# Substitutions in an antibody Fv against an antibiotic biosynthesis monooxygenase

The surface covered by this binder was a mostly helical patch on an antibiotic biosynthesis monooxygenase from Alteromonadaceae. Acidic side chains and lysines lay among aromatic and aliphatic ones, with a few strand residues completing the site.

Target sequence: MYIVTVKFLINEGQMQAFMPAMLKQAEDSLSNEEACTVFDVAVSENNPNLVFLYEIYNSKADFEYHLETEHFKTFSDRVGPLVADKQVECFHLQK

Starting Fv: VH: QVQLVESGGGVVQPGRSLRLSCAASGFDFEDHMIHWVRQAPGKGLEWVAVISGGGDRQYSVDSVKGRFTISRDNSKNTLFLQMNSLRAEDTAVYYCAKLGDDVEEMLGLAVWGQGTTVTVSS VL: QSVLTQPPSVSAAPGQKVTISCSGSSSIIGKSFMSWYQQLPGTAPKLLIYDDNKRASGIPDRFSGSKSGTSTTLGITGLQTGDEADYYCGTKDDKKKRRVFGGGTKLTVL

In silico complex, binder last:
Amino acid sequence: MYIVTVKFLINEGQMQAFMPAMLKQAEDSLSNEEACTVFDVAVSENNPNLVFLYEIYNSKADFEYHLETEHFKTFSDRVGPLVADKQVECFHLQK
Amino acid sequence: QVQLVESGGGVVQPGRSLRLSCAASGFDFEDHMIHWVRQAPGKGLEWVAVISGGGDRQYSVDSVKGRFTISRDNSKNTLFLQMNSLRAEDTAVYYCAKLGDDVEEMLGLAVWGQGTTVTVSS
Amino acid sequence: QSVLTQPPSVSAAPGQKVTISCSGSSSIIGKSFMSWYQQLPGTAPKLLIYDDNKRASGIPDRFSGSKSGTSTTLGITGLQTGDEADYYCGTKDDKKKRRVFGGGTKLTVL
């Protein structure tokens, strides 16, 4: 299994626009992609503009599929102007 | 070094079969969807098929459905295209290709093999 | 007719700029990430542009991509004789679970 973590730093005042789009993307990924088995969205306890994603795919190839879906494109275009910084880290699950 | 190498092309008569292979090296093969793309002589690129990393999902262009089967053997790092009931219009160079490895960006088909030639003629 | 439409050919002198267009429906171009490929004579295609406007590794900044509405454009500045090739736009048509390419554009450098 393949784990993807994302940290979004949201521009000041943009969380109200960001979070609904983020939650829709999480739901679209889980409902439209059989290989996306976990898509958790969390807000940092210390920084209300820092959003953390924890995603699990059956394989890296299934994450490649995710990146080319229409729902991901729609999300990416919608939130791009709202985000100050994005960090992605990927892992192969060992346990 | 990331590499894809096609083989199995040849000259065959219409209605016959061929099996193409694509040998992969330099990357974790099971992590990637792999594509077949073909190019008829003097023509443009035509996407043919794709297979998921685990091999459980396959998609193909309508013109080859029911005739071509894409498969993979992850223990041998090899992709296959079984081509049955070949027609003159299947004459082409066949490439295997994969997306790039950069996880922060939307990917294109960044890695291509050199191609293998299939000629269907009587 | 191709889902993605390109002019069959373009030409310009060395040092000049060319643009190559790729048009299609908003349901394809507006809902997908576009890529561009260069194919030199007798060789496999090579990725130039992905994610609508990002250069692949090792591609010089005289190659650029842009996207507007139902059209995407490859720009090449400082044209060199080595740029003489066929150029293809491409993308994933997610609704039909297929990839599509434009018909290709032959660039002649005169």

Every structure and binding effect described here was predicted by computation, not measured. Numbering runs sequentially along each chain and follows no antibody scheme. Binder residues are marked VH or VL, and unmarked residues belong to the target. Each trial altered the template, meaning the best design so far, and was compared with it.

## Trial 1: VL K92W

In terms of predicted binding, VL K92W was a large improvement over the template. The CDR-L3 lysine had rested against E68, and tryptophan kept that partner, while VL K95 lost contact with E70. The broad, rigid ring probably filled the space better than a flexible lysine, despite giving up a positive charge beside an acid. This variant became the template.

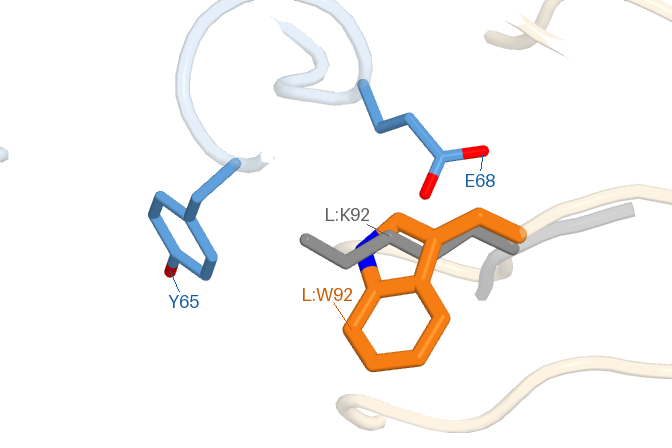
VL K92W beside Y65 and E68, with the old side chain gray, the new one orange and target residues blue. Throughout, dashed lines are the polar contacts of just the one model drawn; only those that persist from model to model count as bonds in the text.

## Trial 2: VH E30D/VL R99N

After VH E30D/VL R99N, predicted affinity was far lower. VH E30 in CDR-H1 had only grazed A61, whereas VL R99 in CDR-L3 had formed a salt bridge with E68. The variant had no reliable bound structure. A short, neutral asparagine cannot replace that bridge, making it the likelier culprit, although the substitutions were not separated.

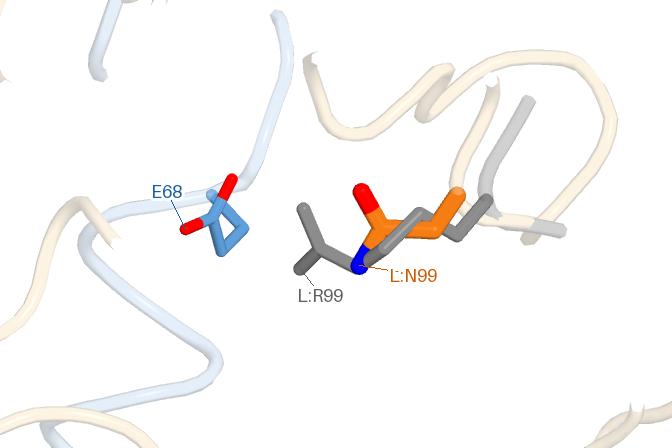
VL R99N with target residue E68.

## Trial 3: VL D94H

After VL D94H, the binder was expected to show a large loss in affinity. This CDR-L3 aspartate had lain against T69 and E70 and hydrogen-bonded to the E70 backbone. The variant could not be placed with confidence, but the bulkier histidine plausibly disrupted a closely fitted polar contact.

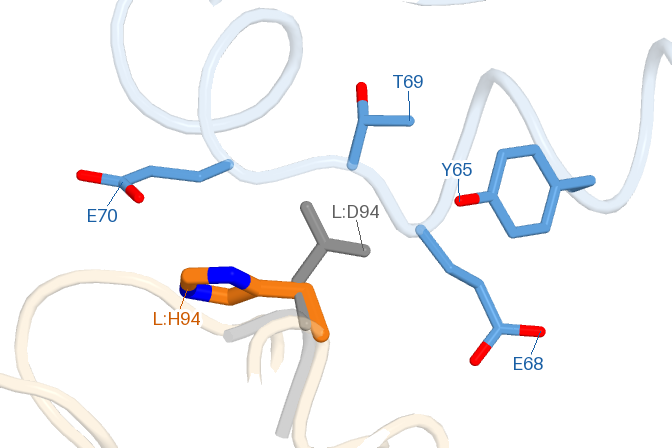
VL D94H among target residues Y65, E68, T69 and E70.

## Trial 4: VH L99W/VL S32E

Carrying VH L99W/VL S32E, the binder was predicted to bind far worse than the template. VH L99 in CDR-H3 had packed against E64, and VL S32 in CDR-L1 had skimmed K73. Tryptophan may have been too large, or glutamate may have disturbed the charges around K73. No dependable complex emerged to distinguish these explanations.

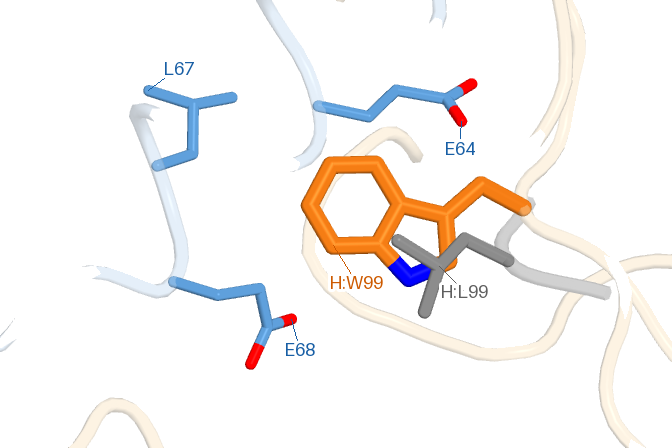
VH L99W with target residues E64, L67 and E68.

## Trial 5: VH D31Y

Compared with the template, the binder carrying VH D31Y showed a large loss of computed affinity. Tyrosine kept this CDR-H1 position's contact with K60 and its backbone hydrogen bond to A61. It also reached H92, while VH E104 lost contact with V88. Removing a negative charge near K60 may have mattered, though the contacts did not fully explain so large a loss.

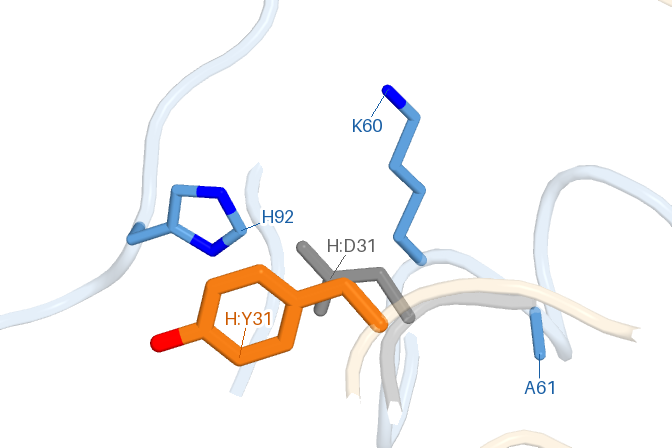
VH D31Y with target residues K60, A61 and H92.

## Trial 6: VH D102S

Relative to the template, VH D102S was predicted to benefit binding. The CDR-H3 aspartate had lacked a stable partner, but serine settled against F63, and VH L99 gained contact with E68. Shedding a negative charge probably let the loop sit more comfortably near the acidic helix. The substitution was carried forward.

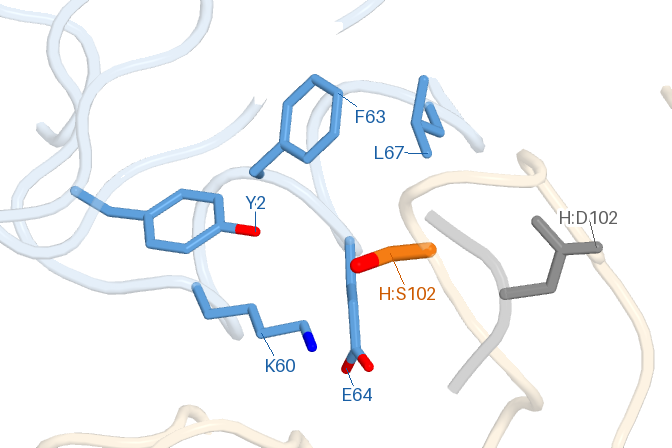
VH D102S near F63, E64 and L67, with the old binder laid onto the new pose.

## Trial 7: VH R57S

For modelled binding, VH R57S was a step backward from the template. The CDR-H2 arginine had formed a salt bridge with D62, whereas serine made no lasting contact. It presumably lacked both the reach and the charge needed to engage that aspartate.

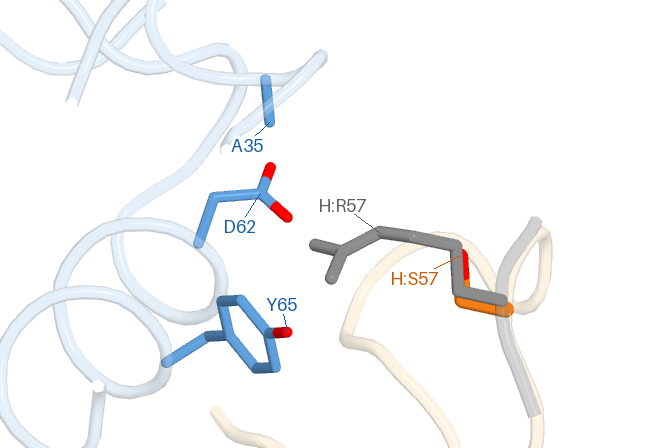
VH R57S with target residues A35, D62 and Y65.

## Trial 8: VH Y59F/VH S102I

After VH Y59F/VH S102I, computed affinity was higher. In CDR-H2, phenylalanine packed against Y65, which tyrosine had only brushed. In CDR-H3, isoleucine kept the F63 contact and extended to E64, while VH H32 stopped packing there. Both substitutions removed a hydroxyl and may have improved nonpolar packing, but neither could be credited alone. Both entered the template.

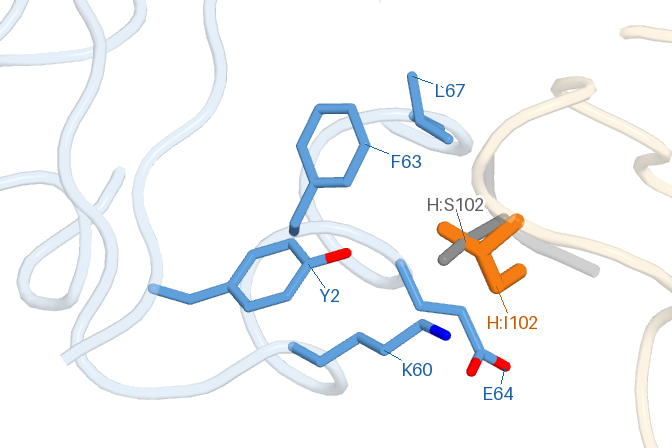
VH S102I with target residues including F63, E64 and L67.

## Trial 9: VH L107W/VL S27F

After VH L107W/VL S27F, the binder was expected to lose much of the template's affinity. VH L107 in CDR-H3 had contacted L67 and E68, but tryptophan kept only L67. In CDR-L1, phenylalanine lost serine's faint contact with E70.

Elsewhere, VH M33 shifted its packing from E64 to A61, VH V103 left C90, VH E105 left L67, and VL D94 came close to the like charge of E70. Such scattered changes suggested that added bulk had displaced the interface, though either substitution could have contributed.

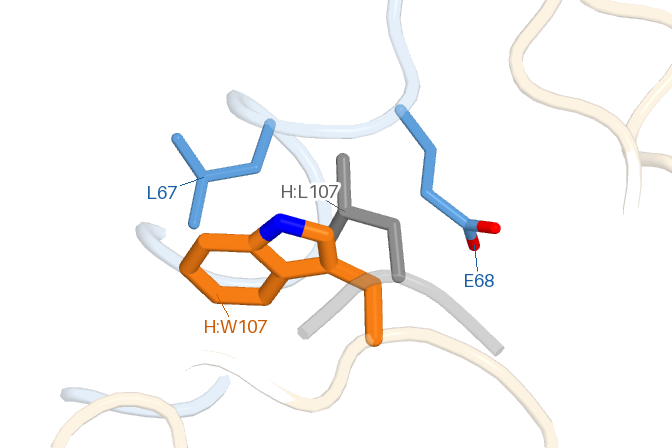
VH L107W with target residues L67 and E68.

## Trial 10: VL W92K

Carrying VL W92K, the binder was modelled as binding far worse than the template. Restoring the starting lysine removed the ring that had covered E68, and no trustworthy bound arrangement was found. This agreed with trial 1, suggesting that this position needed packing surface more than positive charge.

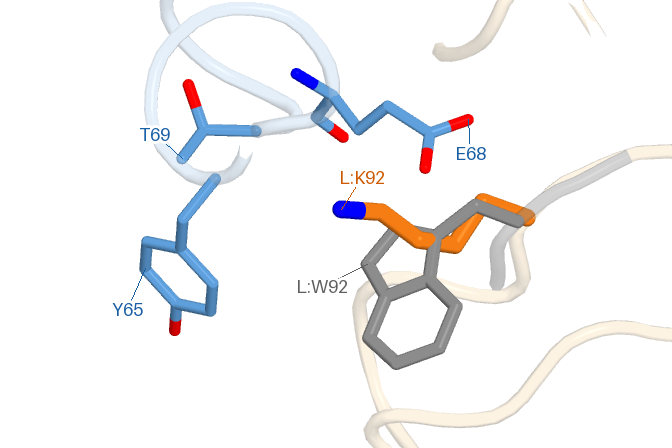
VL W92K near Y65, E68 and T69, with the variant laid onto the earlier design's pose.

## Trial 11: VH M33N/VL G30D

In comparison to the template, the binder carrying VH M33N/VL G30D showed a gain in predicted affinity. VH M33 in CDR-H1 had packed against E64 and Y65, with a backbone hydrogen bond to E64. Asparagine packed against A61 and E64 and hydrogen-bonded to both, reaching A61 at its backbone. VL D30 in CDR-L1 only grazed K73 and D77, much as glycine had grazed D77, and VH F59 lost its packing on Y65.

The amide's hydrogen bonds offered the readier explanation, but it was never tested alone. Both substitutions were kept.

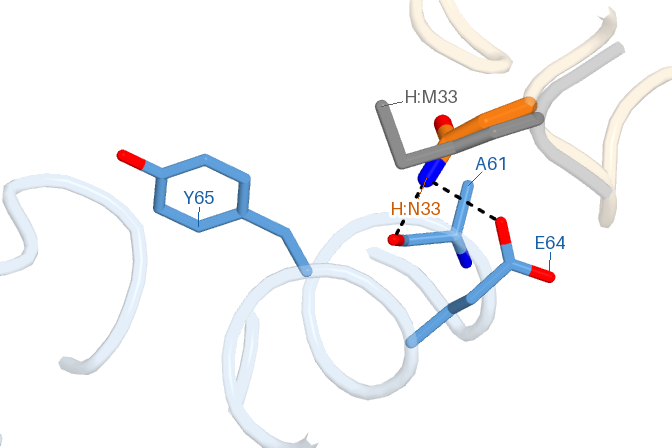
VH M33N with target residues A61, E64 and Y65.

## Trial 12: VH L107F/VL F33E

VH L107F/VL F33E was predicted to be strongly detrimental to binding. VH F107 retained L67 but lost E68, as tryptophan had. In CDR-L1, VL F33 had lain against F72 and K73, and glutamate kept only K73. VH D101 gained a salt bridge with K60, but VH L99 lost E68, and VH E105 lost both L67 and its bridge to K86. A poorly fitting ring in VH, the loss of aromatic packing in VL, or both may have been responsible.

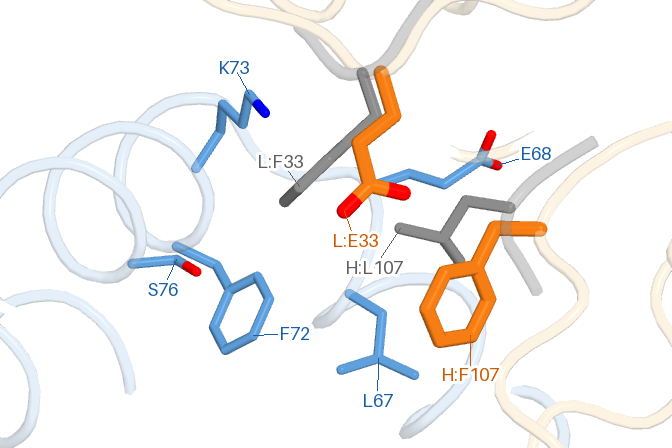
VL F33E and VH L107F with target residues L67, E68, F72, K73 and S76.

## Trial 13: VL D30H

In terms of predicted binding, VL D30H was neither a gain nor a loss. Histidine, like aspartate, made only glancing contact with K73 and D77, suggesting that a negative charge mattered little at this edge position. The template kept aspartate.

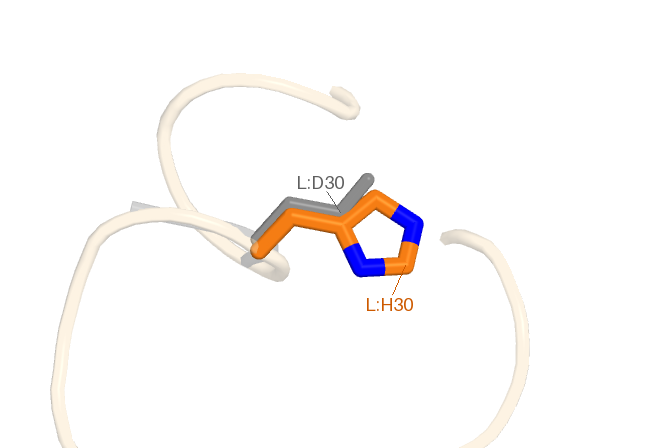
VL D30H, with no target residue close enough to be drawn.

## Trial 14: VL S27K

After VL S27K, modelled affinity was about the same. The CDR-L1 serine had scarcely reached E70, and lysine found no steady partner. Its charge probably stayed in solvent, contributing little. The template was unchanged.

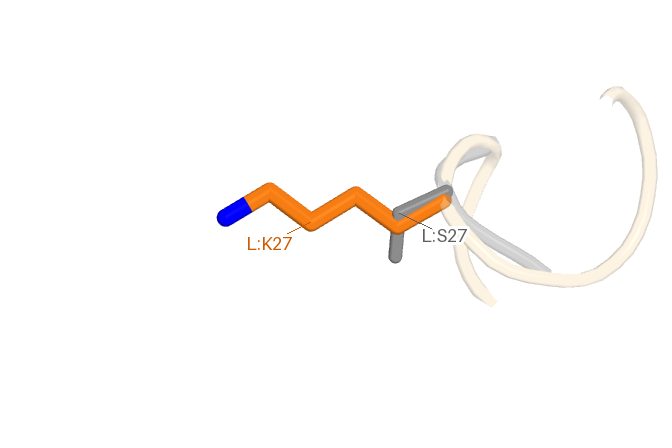
VL S27K, with no target residue near enough to appear.

## Trial 15: VL S32D

After VL S32D, the binder was expected to show a loss in affinity. Aspartate turned serine's light contact with K73 into a salt bridge, VL W92 gained a backbone hydrogen bond to K73, and VL K67 no longer sat close to that like charge. However, VL D52 in CDR-L2 lost its own bridge to K73. The target lysine had exchanged partners, and the new arrangement was apparently worth less than the old.

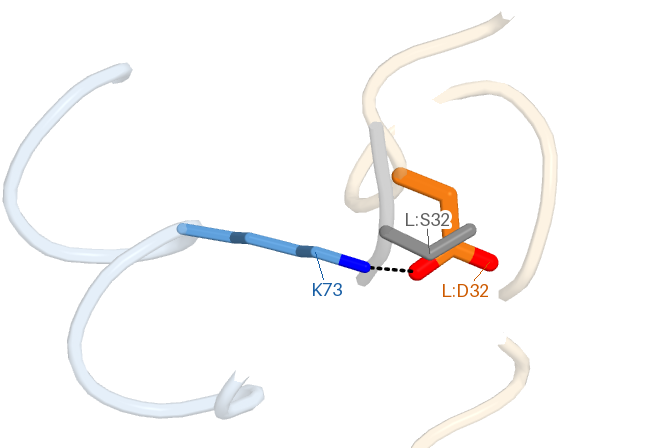
VL S32D with target residue K73.

## Trial 16: VL R99K

Carrying VL R99K, the binder was predicted to bind far worse than the template. Lysine preserved the positive charge but hardly reached E68, and the salt bridge disappeared. Arginine's longer reach and flat, hydrogen-bonding guanidinium group therefore seemed important, consistent with trial 2.

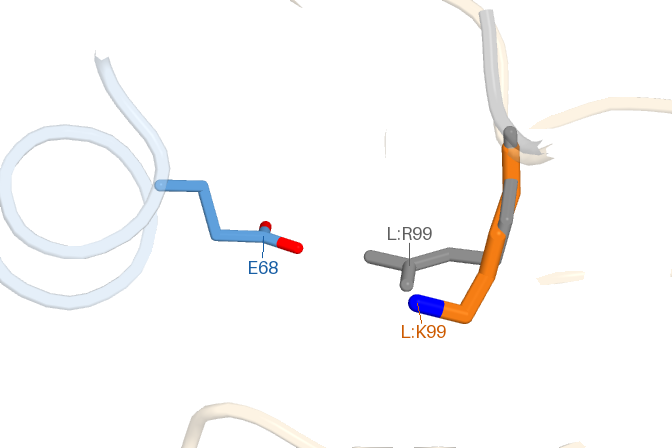
VL R99K with target residue E68.

## Trial 17: VH L107K

Compared with the template, the binder carrying VH L107K showed essentially no change in computed affinity. Lysine kept leucine's contacts with L67 and E68, and VH H32 gained a hydrogen bond to E64. Its flexible carbon chain could apparently stand in for leucine, whereas both aromatic replacements had lost E68. The template retained leucine.

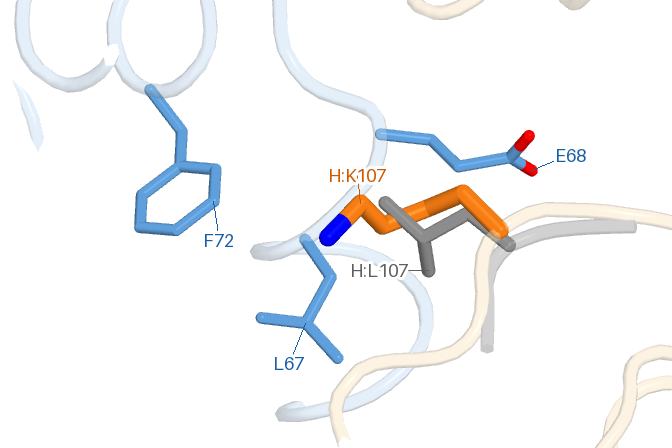
VH L107K with target residues L67, E68 and F72.

## The best design

The design from trial 11 ranked best overall, with predicted binding far better than that of the starting Fv. It differed from the start by VH M33N/Y59F/D102I and VL G30D/K92W.

Final Fv: VH: QVQLVESGGGVVQPGRSLRLSCAASGFDFEDHNIHWVRQAPGKGLEWVAVISGGGDRQFSVDSVKGRFTISRDNSKNTLFLQMNSLRAEDTAVYYCAKLGDIVEEMLGLAVWGQGTTVTVSS VL: QSVLTQPPSVSAAPGQKVTISCSGSSSIIDKSFMSWYQQLPGTAPKLLIYDDNKRASGIPDRFSGSKSGTSTTLGITGLQTGDEADYYCGTWDDKKKRRVFGGGTKLTVL

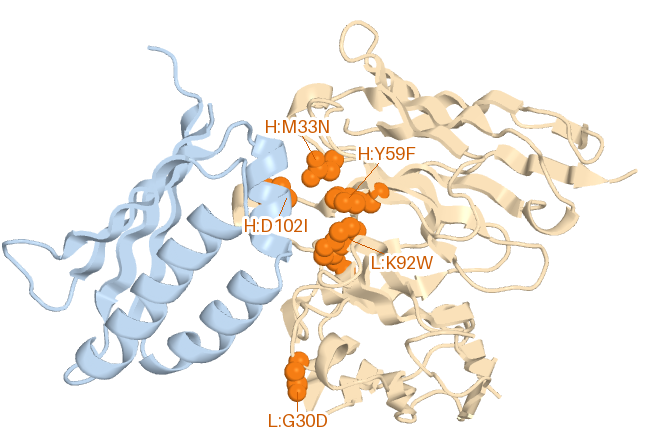
The whole final complex, with the target pale blue, the binder pale orange and side chains that differ from the start as orange spheres.

## What this target wants from a binder

The predictions favored a close fit around E68, with tryptophan at VL 92 for packing and arginine at VL 99 for a salt bridge. They also favored aspartate at VL 94 against the E70 backbone, aspartate at VH 31 beside K60, and arginine at VH 57 opposite D62.

Along F63, E64, L67 and E68, the preferred CDR-H3 side chains were nonaromatic: leucine at VH 99, an uncharged residue such as isoleucine at VH 102, and leucine or lysine at VH 107. Support for VH L99, for hydrogen-bonding asparagine at VH 33 and for phenylalanine at VL 33 against F72 came only from paired substitutions, so it was less certain.

The predictions argued against replacing VL R99 even with lysine, against an acid at VL 32 competing with VL D52 for K73, and, more tentatively, against large rings at VH 99 and VH 107. Charge changes at the peripheral VL 27 and VL 30 made little difference. Overall, charged side chains were favored where their length and shape suited a particular target partner without displacing an existing one.